This site asks a binder to cover exposed hydrophobic side chains on a largely helical surface while accommodating the charged and polar groups between them. The target is a response regulator from Nostocales, possibly a single domain of it, and the binder is a nanobody, numbered sequentially along its chain. Every structure here is modelled, and every statement about binding is a prediction drawn from the modelled interface rather than a measurement.

Target sequence: MKKQNLERPRILIADDEENYRNLLTLILDNQGWKVSQASNGKEAIEKVLSLQPDLLILDYRMPGLTGAQVYRYLQLNGINLPVVLVSSEFELQKLASSLGIVHFLNKPFDIQDLLTMIQSAYDNFLIKQ

Starting nanobody: QVQLQESGGGLVQAGGSLRLSCAASGSGFTIVAMGWYRQAPGKEREFVAGIDLVDRIEYADSVKGRFTISRDNDTVYLQMNSLKPEDTAVYYCAALVFWRDDPDGPERYWGQGTQVTVSS

Predicted starting complex, target first:
């Protein structure tokens, strides 16, 4: 019988604001996620490839590559994982729709809304496998 | 504007080697991939090799094992070994870029090309 190791699911937080990343890390770790951080778009791509996280929380505004551009890079390279786009941008819904991203949240958001969105994105991705 | 400057082409005998380089210059963009294409007379431009911003590499089957692509910042290199007459072509540098604050893209830009001629 093959023994399956029950590892904590991995989440990567890509956001250029350190205090925000640290806050989310504490919350998500308490919810059972193994959390990693990226502070810019290139680092986000590097860590998606090296760590293969189960979910990516992706800020829209980051230095170098925006979250939208990170997402397009992942699509162009056939790298698929659930993504939750976050932003304080006006009309985030229209931006997300133009990218084909269905899971998104405007900052500031209620933490319960984030947790619900993360679970929805994660569950929907597993079903489509 | 993205400007790509190729160098290193020339005439070489079969079995020889050449090293191409391409330096990208300009501002307001992030290069997400660079690479080489080639075009022989009367043929379509074809992909040769590419490297992206996290150093993932792809080669055309016809050059695997003979050509090596590498990158140093915004300069890409193509080491071409064991050259054959069928490698004779104009080699074009290409860069795939995202412009700052542009959610559309990426966009591809081309160099002017450098001639590689392999004699038998």
């Amino acid at each position: 019988m093959k023994k399956q190791n029950l590892e904590r699911p991995r989440i990567l937080i890509a956001d250029d604001e350190e205090n925000y990343r640290n806050l989310l890390t504490l919350i998500l770790d308490n919810q059972g996620w193994k959390v990693s951080q990226a502070s810019n778009g290139k680092e986000a791509i590097e860590k998606v490839l090296s760590l293969q996280p189960d979910l990516l929380i992706l800020d829209y505004r980051m230095p170098g590559l925006t979250g939208a551009q990170v997402y397009r890079y992942l699509q162009l390279n056939g790298i698929n994982l659930p993504v939750v786009l976050v932003s304080s941008e006006f009309e985030l819904q229209k931006l997300a729709s133009s990218l084909g991203i269905v899971h998104f949240l405007n900052k500031p958001f209620d933490i319960q809304d984030l947790l619900t969105m993360i679970q929805s994105a994660y569950d929907n991705f597993l079903i489509k496998q | 504007q993205v400007q790509l400057q190729e160098s290193g082409g020339g005439l070489v005998q079969a079995g020889g080697s050449l090293r191409l380089s391409c330096a990208a210059s300009g501002s307001g963009f992030t290069i997400v991939a660079m690479g080489w294409y080639r075009q022989a007379p009367g043929k379509e431009r074809e992909f040769v090799a590419g490297i992206d911003l996290v150093d993932r590499i792809e080669y055309a089957d016809s050059v695997k094992g003979r050509f090596t692509i590498s990158r140093d910042n915004d300069t890409v290199y193509l080491q071409m070994n064991s050259l054959k007459p069928e490698d004779t072509a104009v080699y074009y540098c290409a860069a795939l870029v995202f412009w700052r604050d542009d959610p559309d893209g990426p966009e591809r830009y081309w160099g002017q090309g450098t001639q590689v001629t392999v004699s038998s």

Initially, the nanobody's CDR1 rests on target Leu65, CDR2 covers the target surface from Lys42 to Leu49 along with Tyr73, and CDR3 lies along the helix bearing target Gln69, Arg72 and Leu76. Each mutant is made from and compared with the baseline, the best design up to that point.

## Mutant 1: F98G and P103D

Together, F98G and P103D in CDR3 give a large predicted loss. In the baseline, binder Phe98 packs against target Leu65, Gln69 and Arg72, while binder Pro103 makes a backbone hydrogen bond to Arg72. The mutant cannot be placed reliably on the target. Glycine removes an aromatic surface and both mutations loosen the loop, so either could be responsible.

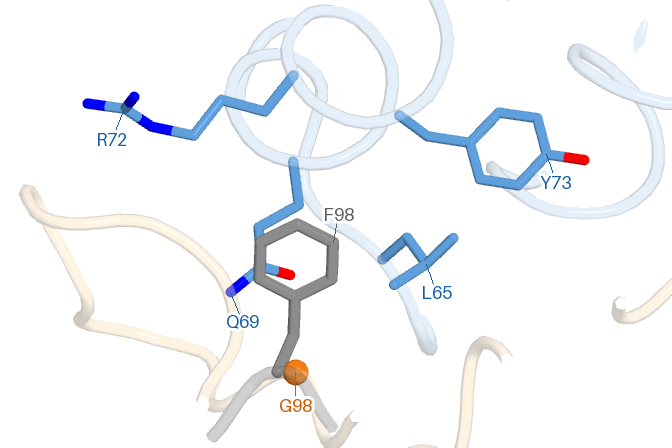
F98G laid onto the earlier pose near target Leu65, Gln69, Arg72 and Tyr73, with the old side chain gray, the new one orange and target residues blue. Dashes in these pictures mark polar contacts in a single prediction; the text counts only contacts that most of the models share.

## Mutant 2: P103D

With P103D alone, predicted binding is improved. Binder Asp103 keeps the backbone bond to target Arg72, hydrogen-bonds to target Tyr60 and Thr66, and packs against Tyr60 and Ala68. A carboxylate can accept bonds from these hydroxyls, which proline's ring cannot. Neighboring binder Asp104 also gains a salt bridge to Arg72. This result points to F98G as the cause of the previous loss, and P103D enters the baseline.

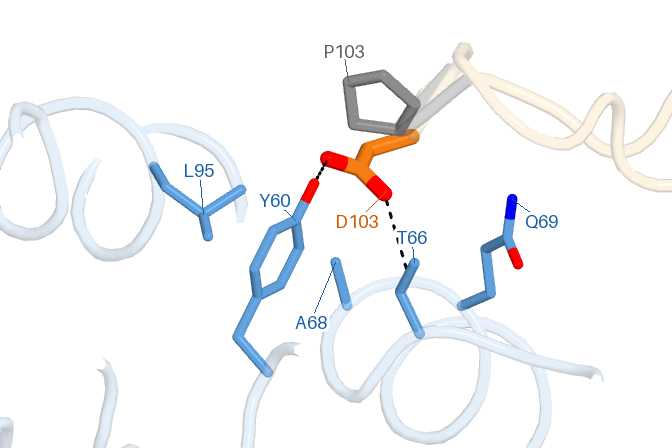
P103D among target Tyr60, Thr66, Ala68, Gln69 and Leu95.

## Mutant 3: L53R and V54L

Predicted affinity falls sharply with L53R and V54L in CDR2. Binder Leu53 normally lies against target Lys42 and Tyr73, and binder Val54 against target Ile45 and Glu46. The mutant has no dependable pose. Arginine may be repelled by Lys42, or leucine may fit valine's space poorly. Neither mutation is kept.

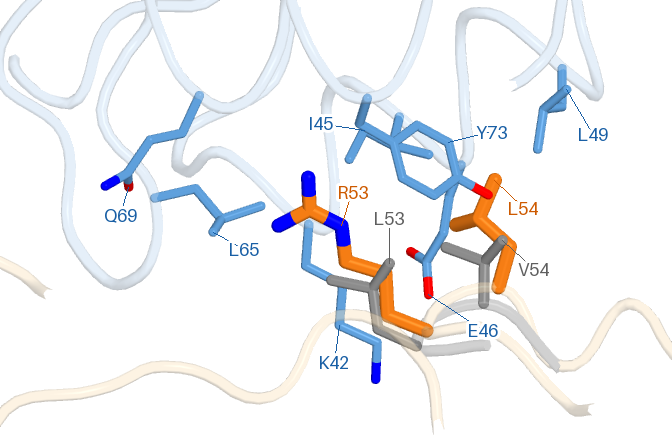
V54L and L53R laid onto the earlier pose near target Lys42, Ile45, Glu46, Leu49 and Tyr73.

## Mutant 4: V54H and D102T

Combining V54H in CDR2 with D102T in CDR3 is expected to hurt badly. The baseline has binder Val54 on target Ile45 and Glu46, and the backbone of binder Asp102 bonded to target Gln69. No convincing complex emerges for the mutant. A polar ring may be too bulky at 54, although threonine's branching could also disturb CDR3. The baseline stands.

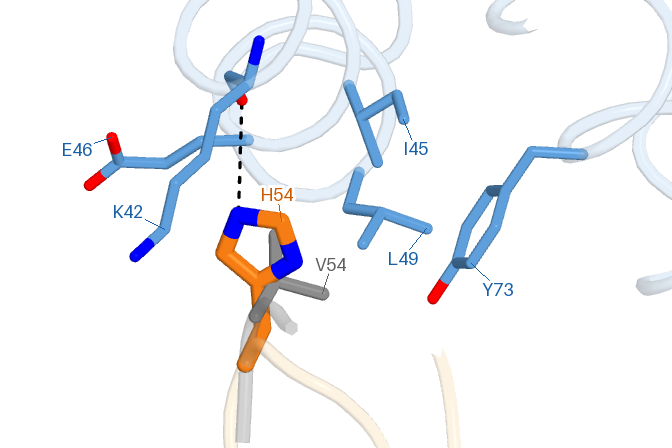
V54H beside target Lys42, Ile45, Glu46, Leu49 and Tyr73.

## Mutant 5: V54I and D104Y

For V54I in CDR2 with D104Y in CDR3, predicted affinity is lower. Binder Ile54 still covers target Ile45 and Glu46 and now reaches Leu49, but binder Tyr104 gives up the Arg72 salt bridge and finds no lasting partner.

Elsewhere, binder Val32 gains packing on target Tyr73 as binder Asp52 loses it, while binder Arg56 and the Gly105 backbone hydrogen-bond to target Asn77 and Arg72, respectively. The added contacts evidently do not compensate, and both mutations are dropped.

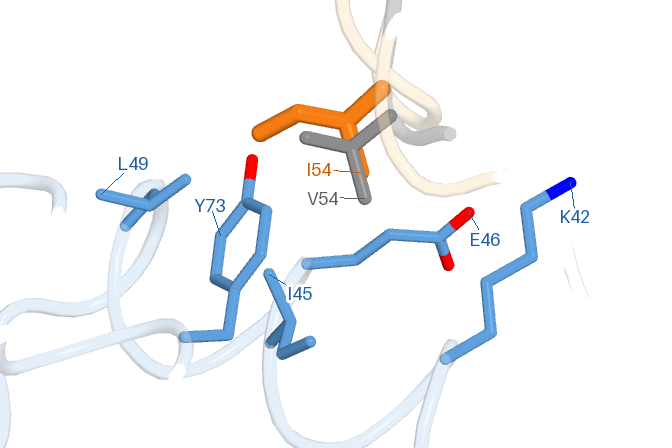
V54I beside target Lys42, Ile45, Glu46, Leu49 and Tyr73.

## Mutant 6: D104G

D104G in CDR3 leaves predicted binding essentially unchanged. Binder Gly104 only grazes target Arg72, binder Asp103 loses its bond to target Thr66, and binder Val32 gains packing on target Tyr73. The salt bridge appears dispensable, perhaps because water competes for both charges. Mutant 5 therefore probably suffers from isoleucine at 54 or tyrosine at 104, more than from the missing charge. Asp104 stays.

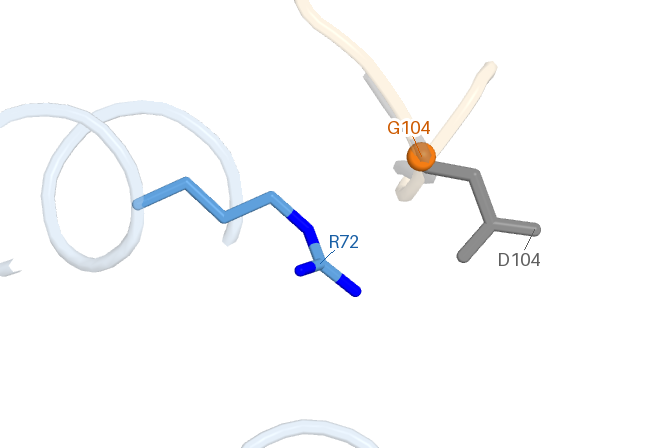
D104G next to target Arg72.

## Mutant 7: L53I and G105W

Pairing L53I in CDR2 with G105W in CDR3 brings a predicted gain. Where binder Gly105 hardly reached target Arg72, Trp105 packs against Arg72, Gln75 and Leu76. An indole suits such a surface, since it can cover both leucine and the aliphatic stems of polar residues. Binder Ile53 retains target Lys42 but no longer packs on Tyr73.

The gain comes despite losing the bond from binder Asp103 to target Thr66 and the Asp104 salt bridge. Tryptophan is a plausible contributor, but neither mutation is tested alone. Both are carried forward.

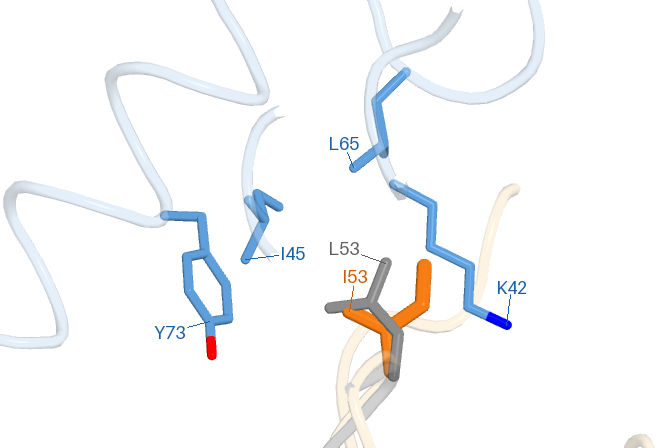
L53I near target Lys42, Ile45, Leu65 and Tyr73.

## Mutant 8: F98V and D103M

Predicted binding is greatly reduced by F98V and D103M in CDR3. In the baseline, binder Phe98 spans target Leu65, Gln69 and Arg72, while binder Asp103 bonds to target Tyr60, packs on Tyr60, Ala68 and Leu95, and holds Arg72 through its backbone. The mutant's placement is uncertain. Valine lacks the ring's reach and methionine lacks the carboxylate, so both may contribute. Neither is retained.

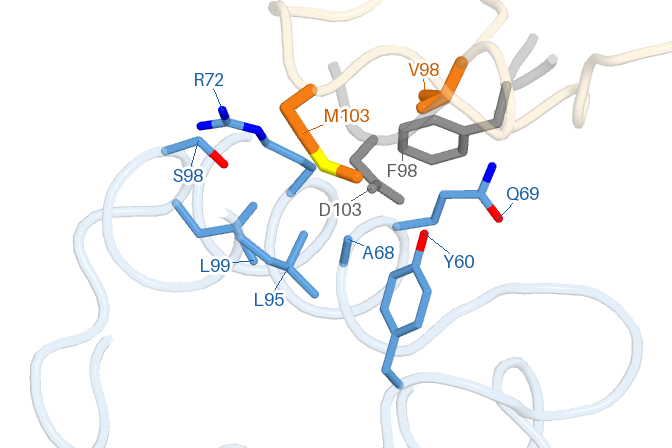
D103M and F98V with target Tyr60, Ala68, Gln69, Arg72, Leu95, Ser98 and Leu99.

## Mutant 9: R100K

After R100K in CDR3, predicted affinity holds about level. Neither arginine nor lysine at this binder position makes a persistent target contact, and the positive charge is preserved, which probably explains the indifference. The baseline keeps Arg100.

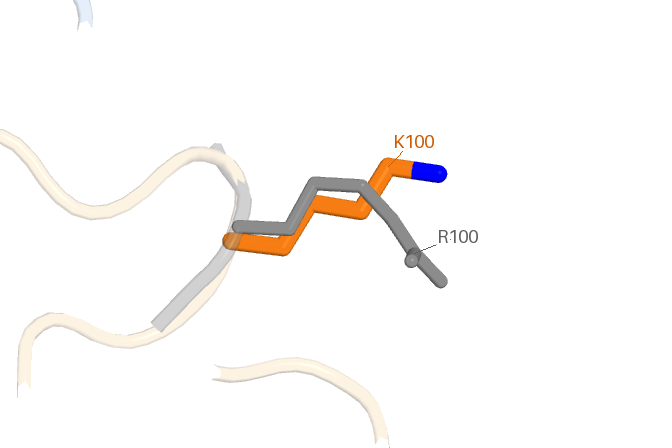
R100K, with no target residue close enough to be drawn.

## Mutant 10: D103Y and P106R

The CDR3 mutations D103Y and P106R produce a steep predicted loss. Binder Tyr103 packs on target Ala68, Leu95 and Ser98 and hydrogen-bonds to Ser98, but forfeits aspartate's bonds to Tyr60 and Arg72. Binder Arg106 has no stable contact, where proline lightly brushed target Leu76.

Binder Ile53 also leaves target Lys42, and binder Trp105 leaves target Gln75. The larger ring or the removal of proline's constraint may shift the whole binder. The pair is discarded.

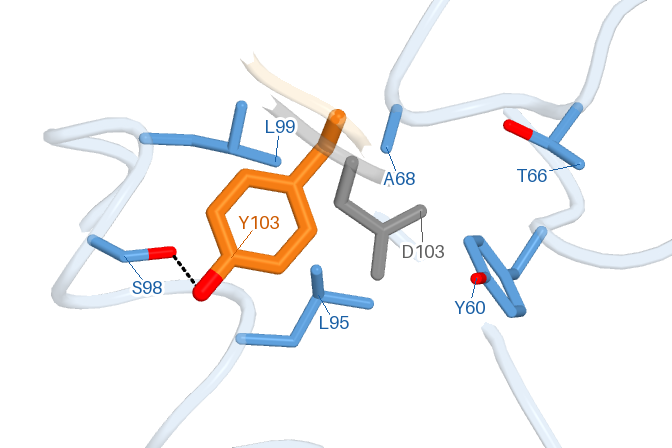
D103Y among target Tyr60, Thr66, Ala68, Leu95, Ser98 and Leu99.

## Mutant 11: I53R and D101L

With I53R in CDR2 and D101L in CDR3, predicted affinity is far lower. The baseline packs binder Ile53 against target Lys42 and forms a salt bridge from binder Asp101 to target Arg61. The mutant yields no trustworthy pose. Arginine at 53 again accompanies a large loss, consistent with repulsion from Lys42, but leucine also removes an ion pair. The baseline is unaltered.

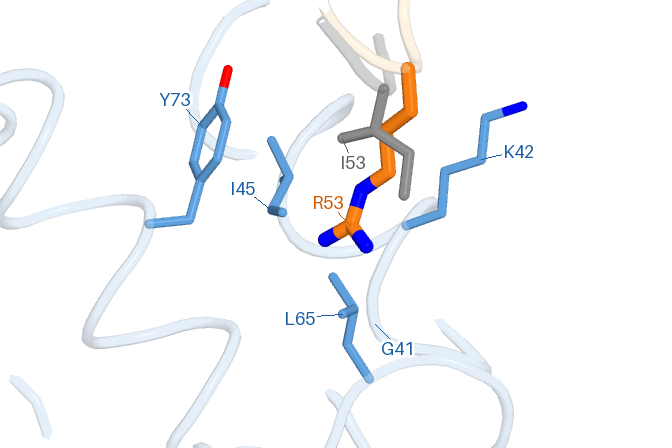
I53R laid onto the earlier pose near target Gly41, Lys42, Ile45, Leu65 and Tyr73.

## Mutant 12: L96D and D102S

Predicted affinity rises with L96D and D102S in CDR3. Binder Leu96 only skims target Leu76, and Asp96 has no consistent target contact. Binder Ser102 makes the same backbone bond to target Gln69 as aspartate did. These contacts do not explain the gain. A change in the loop's preferred shape is possible, but neither mutation can be credited separately. Both join the baseline.

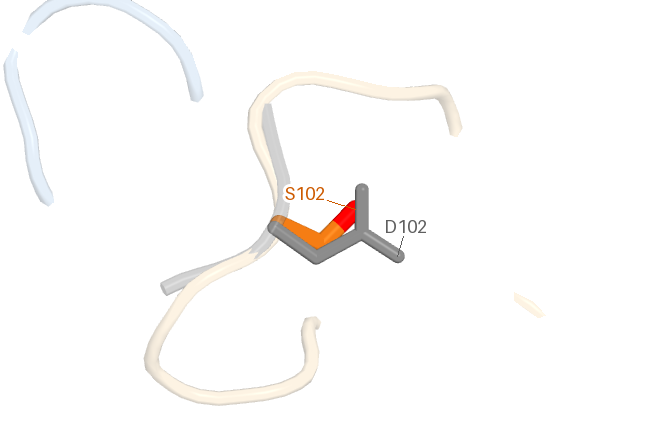
D102S, with no target residue near enough to be drawn.

## Mutant 13: D103E and D104E

Lengthening two CDR3 acids through D103E and D104E is expected to hurt. Binder Glu103 preserves the bonds to target Tyr60 and Arg72 and the packing on Ala68 and Leu95, but stops packing against Tyr60. Binder Glu104, like the aspartate, scarcely meets Arg72. Since charge is conserved, side-chain length or flexibility probably matters, most plausibly at the more engaged position 103. Both aspartates stay.

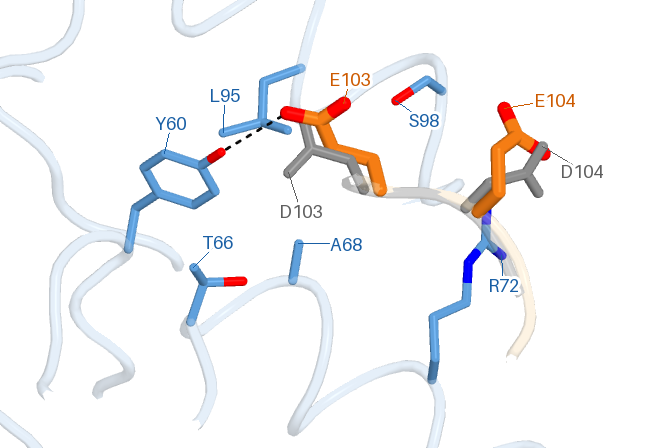
D103E and D104E with target Tyr60, Thr66, Ala68, Arg72, Leu95 and Ser98.

## Mutant 14: R56M and D103Y

R56M in CDR2 with D103Y in CDR3 greatly reduces predicted binding. In the baseline, binder Arg56 lies against target Leu49, and binder Asp103 engages target Tyr60, Ala68, Arg72 and Leu95. The mutant finds no well-defined pose. A second large loss involving Tyr103 suggests that the ring fits poorly, while methionine's effect remains unknown. Neither mutation is adopted.

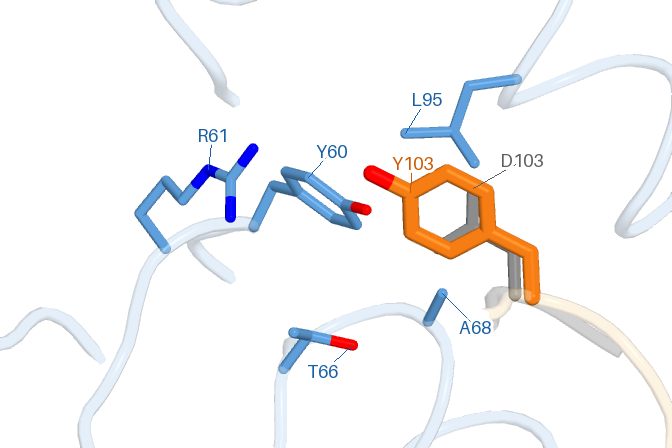
D103Y laid onto the earlier pose near target Tyr60, Arg61, Thr66, Ala68 and Leu95.

## Mutant 15: V54D and P106V

A large predicted loss follows V54D in CDR2 and P106V in CDR3. Binder Val54 packs on target Ile45 and Glu46 in the baseline, and binder Pro106 on target Leu76. The mutant cannot be positioned with confidence. Aspartate would put a charge beside a hydrophobic residue and another acid, while valine may relax the loop next to binder Trp105. The baseline is retained.

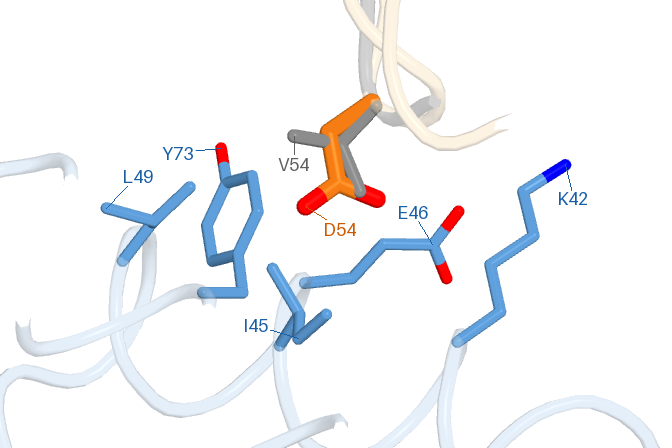
V54D beside target Lys42, Ile45, Glu46, Leu49 and Tyr73.

## What the target wants

The best design is mutant 12, carrying L53I, L96D, D102S, P103D and G105W. Its modelled interface is confident, and its predicted affinity is far higher than that of the starting nanobody.

Final nanobody: QVQLQESGGGLVQAGGSLRLSCAASGSGFTIVAMGWYRQAPGKEREFVAGIDIVDRIEYADSVKGRFTISRDNDTVYLQMNSLKPEDTAVYYCAADVFWRDSDDWPERYWGQGTQVTVSS

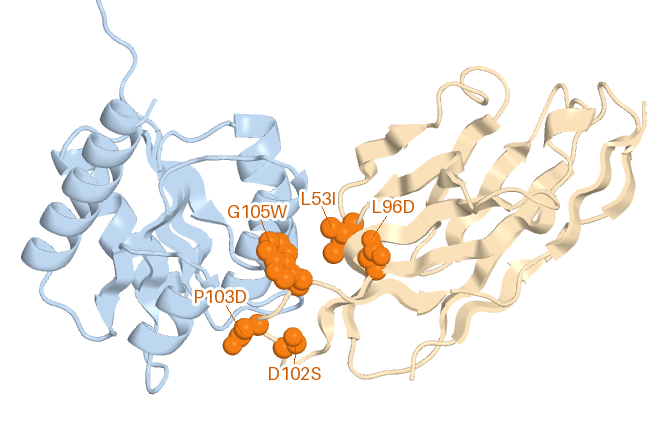
The final complex, with the target pale blue, the binder pale orange and side chains that differ from the start shown as orange spheres.

In CDR3, the predictions favor a large aromatic at binder position 98, over target Leu65, Gln69 and Arg72, and a short hydrogen-bond acceptor, aspartate, at 103 beside target Tyr60. Binder Trp105 and Pro106 cover target Leu76, and the backbones of binder Trp99 and Ser102 hold target Gln69. Trp105 is supported only together with Ile53, and Ser102 only together with Asp96. Binder positions 100 and 104 appear more permissive, tolerating lysine and glycine, respectively.

In CDR2, the predictions favor aliphatic side chains: isoleucine or leucine at 53 against target Lys42, and compact valine at 54 against target Ile45 and Glu46. Binder Asp52 and Val32 hold target Tyr73, binder Arg56 covers target Leu49, and binder Thr30 rests on target Leu65.

The changes to avoid are shrinking Phe98, lengthening or enlarging Asp103, placing arginine at 53, making Val54 larger or charged, and replacing Pro106. Each accompanies lower predicted affinity, though always alongside another mutation, and the case is clearest for removing the Phe98 ring.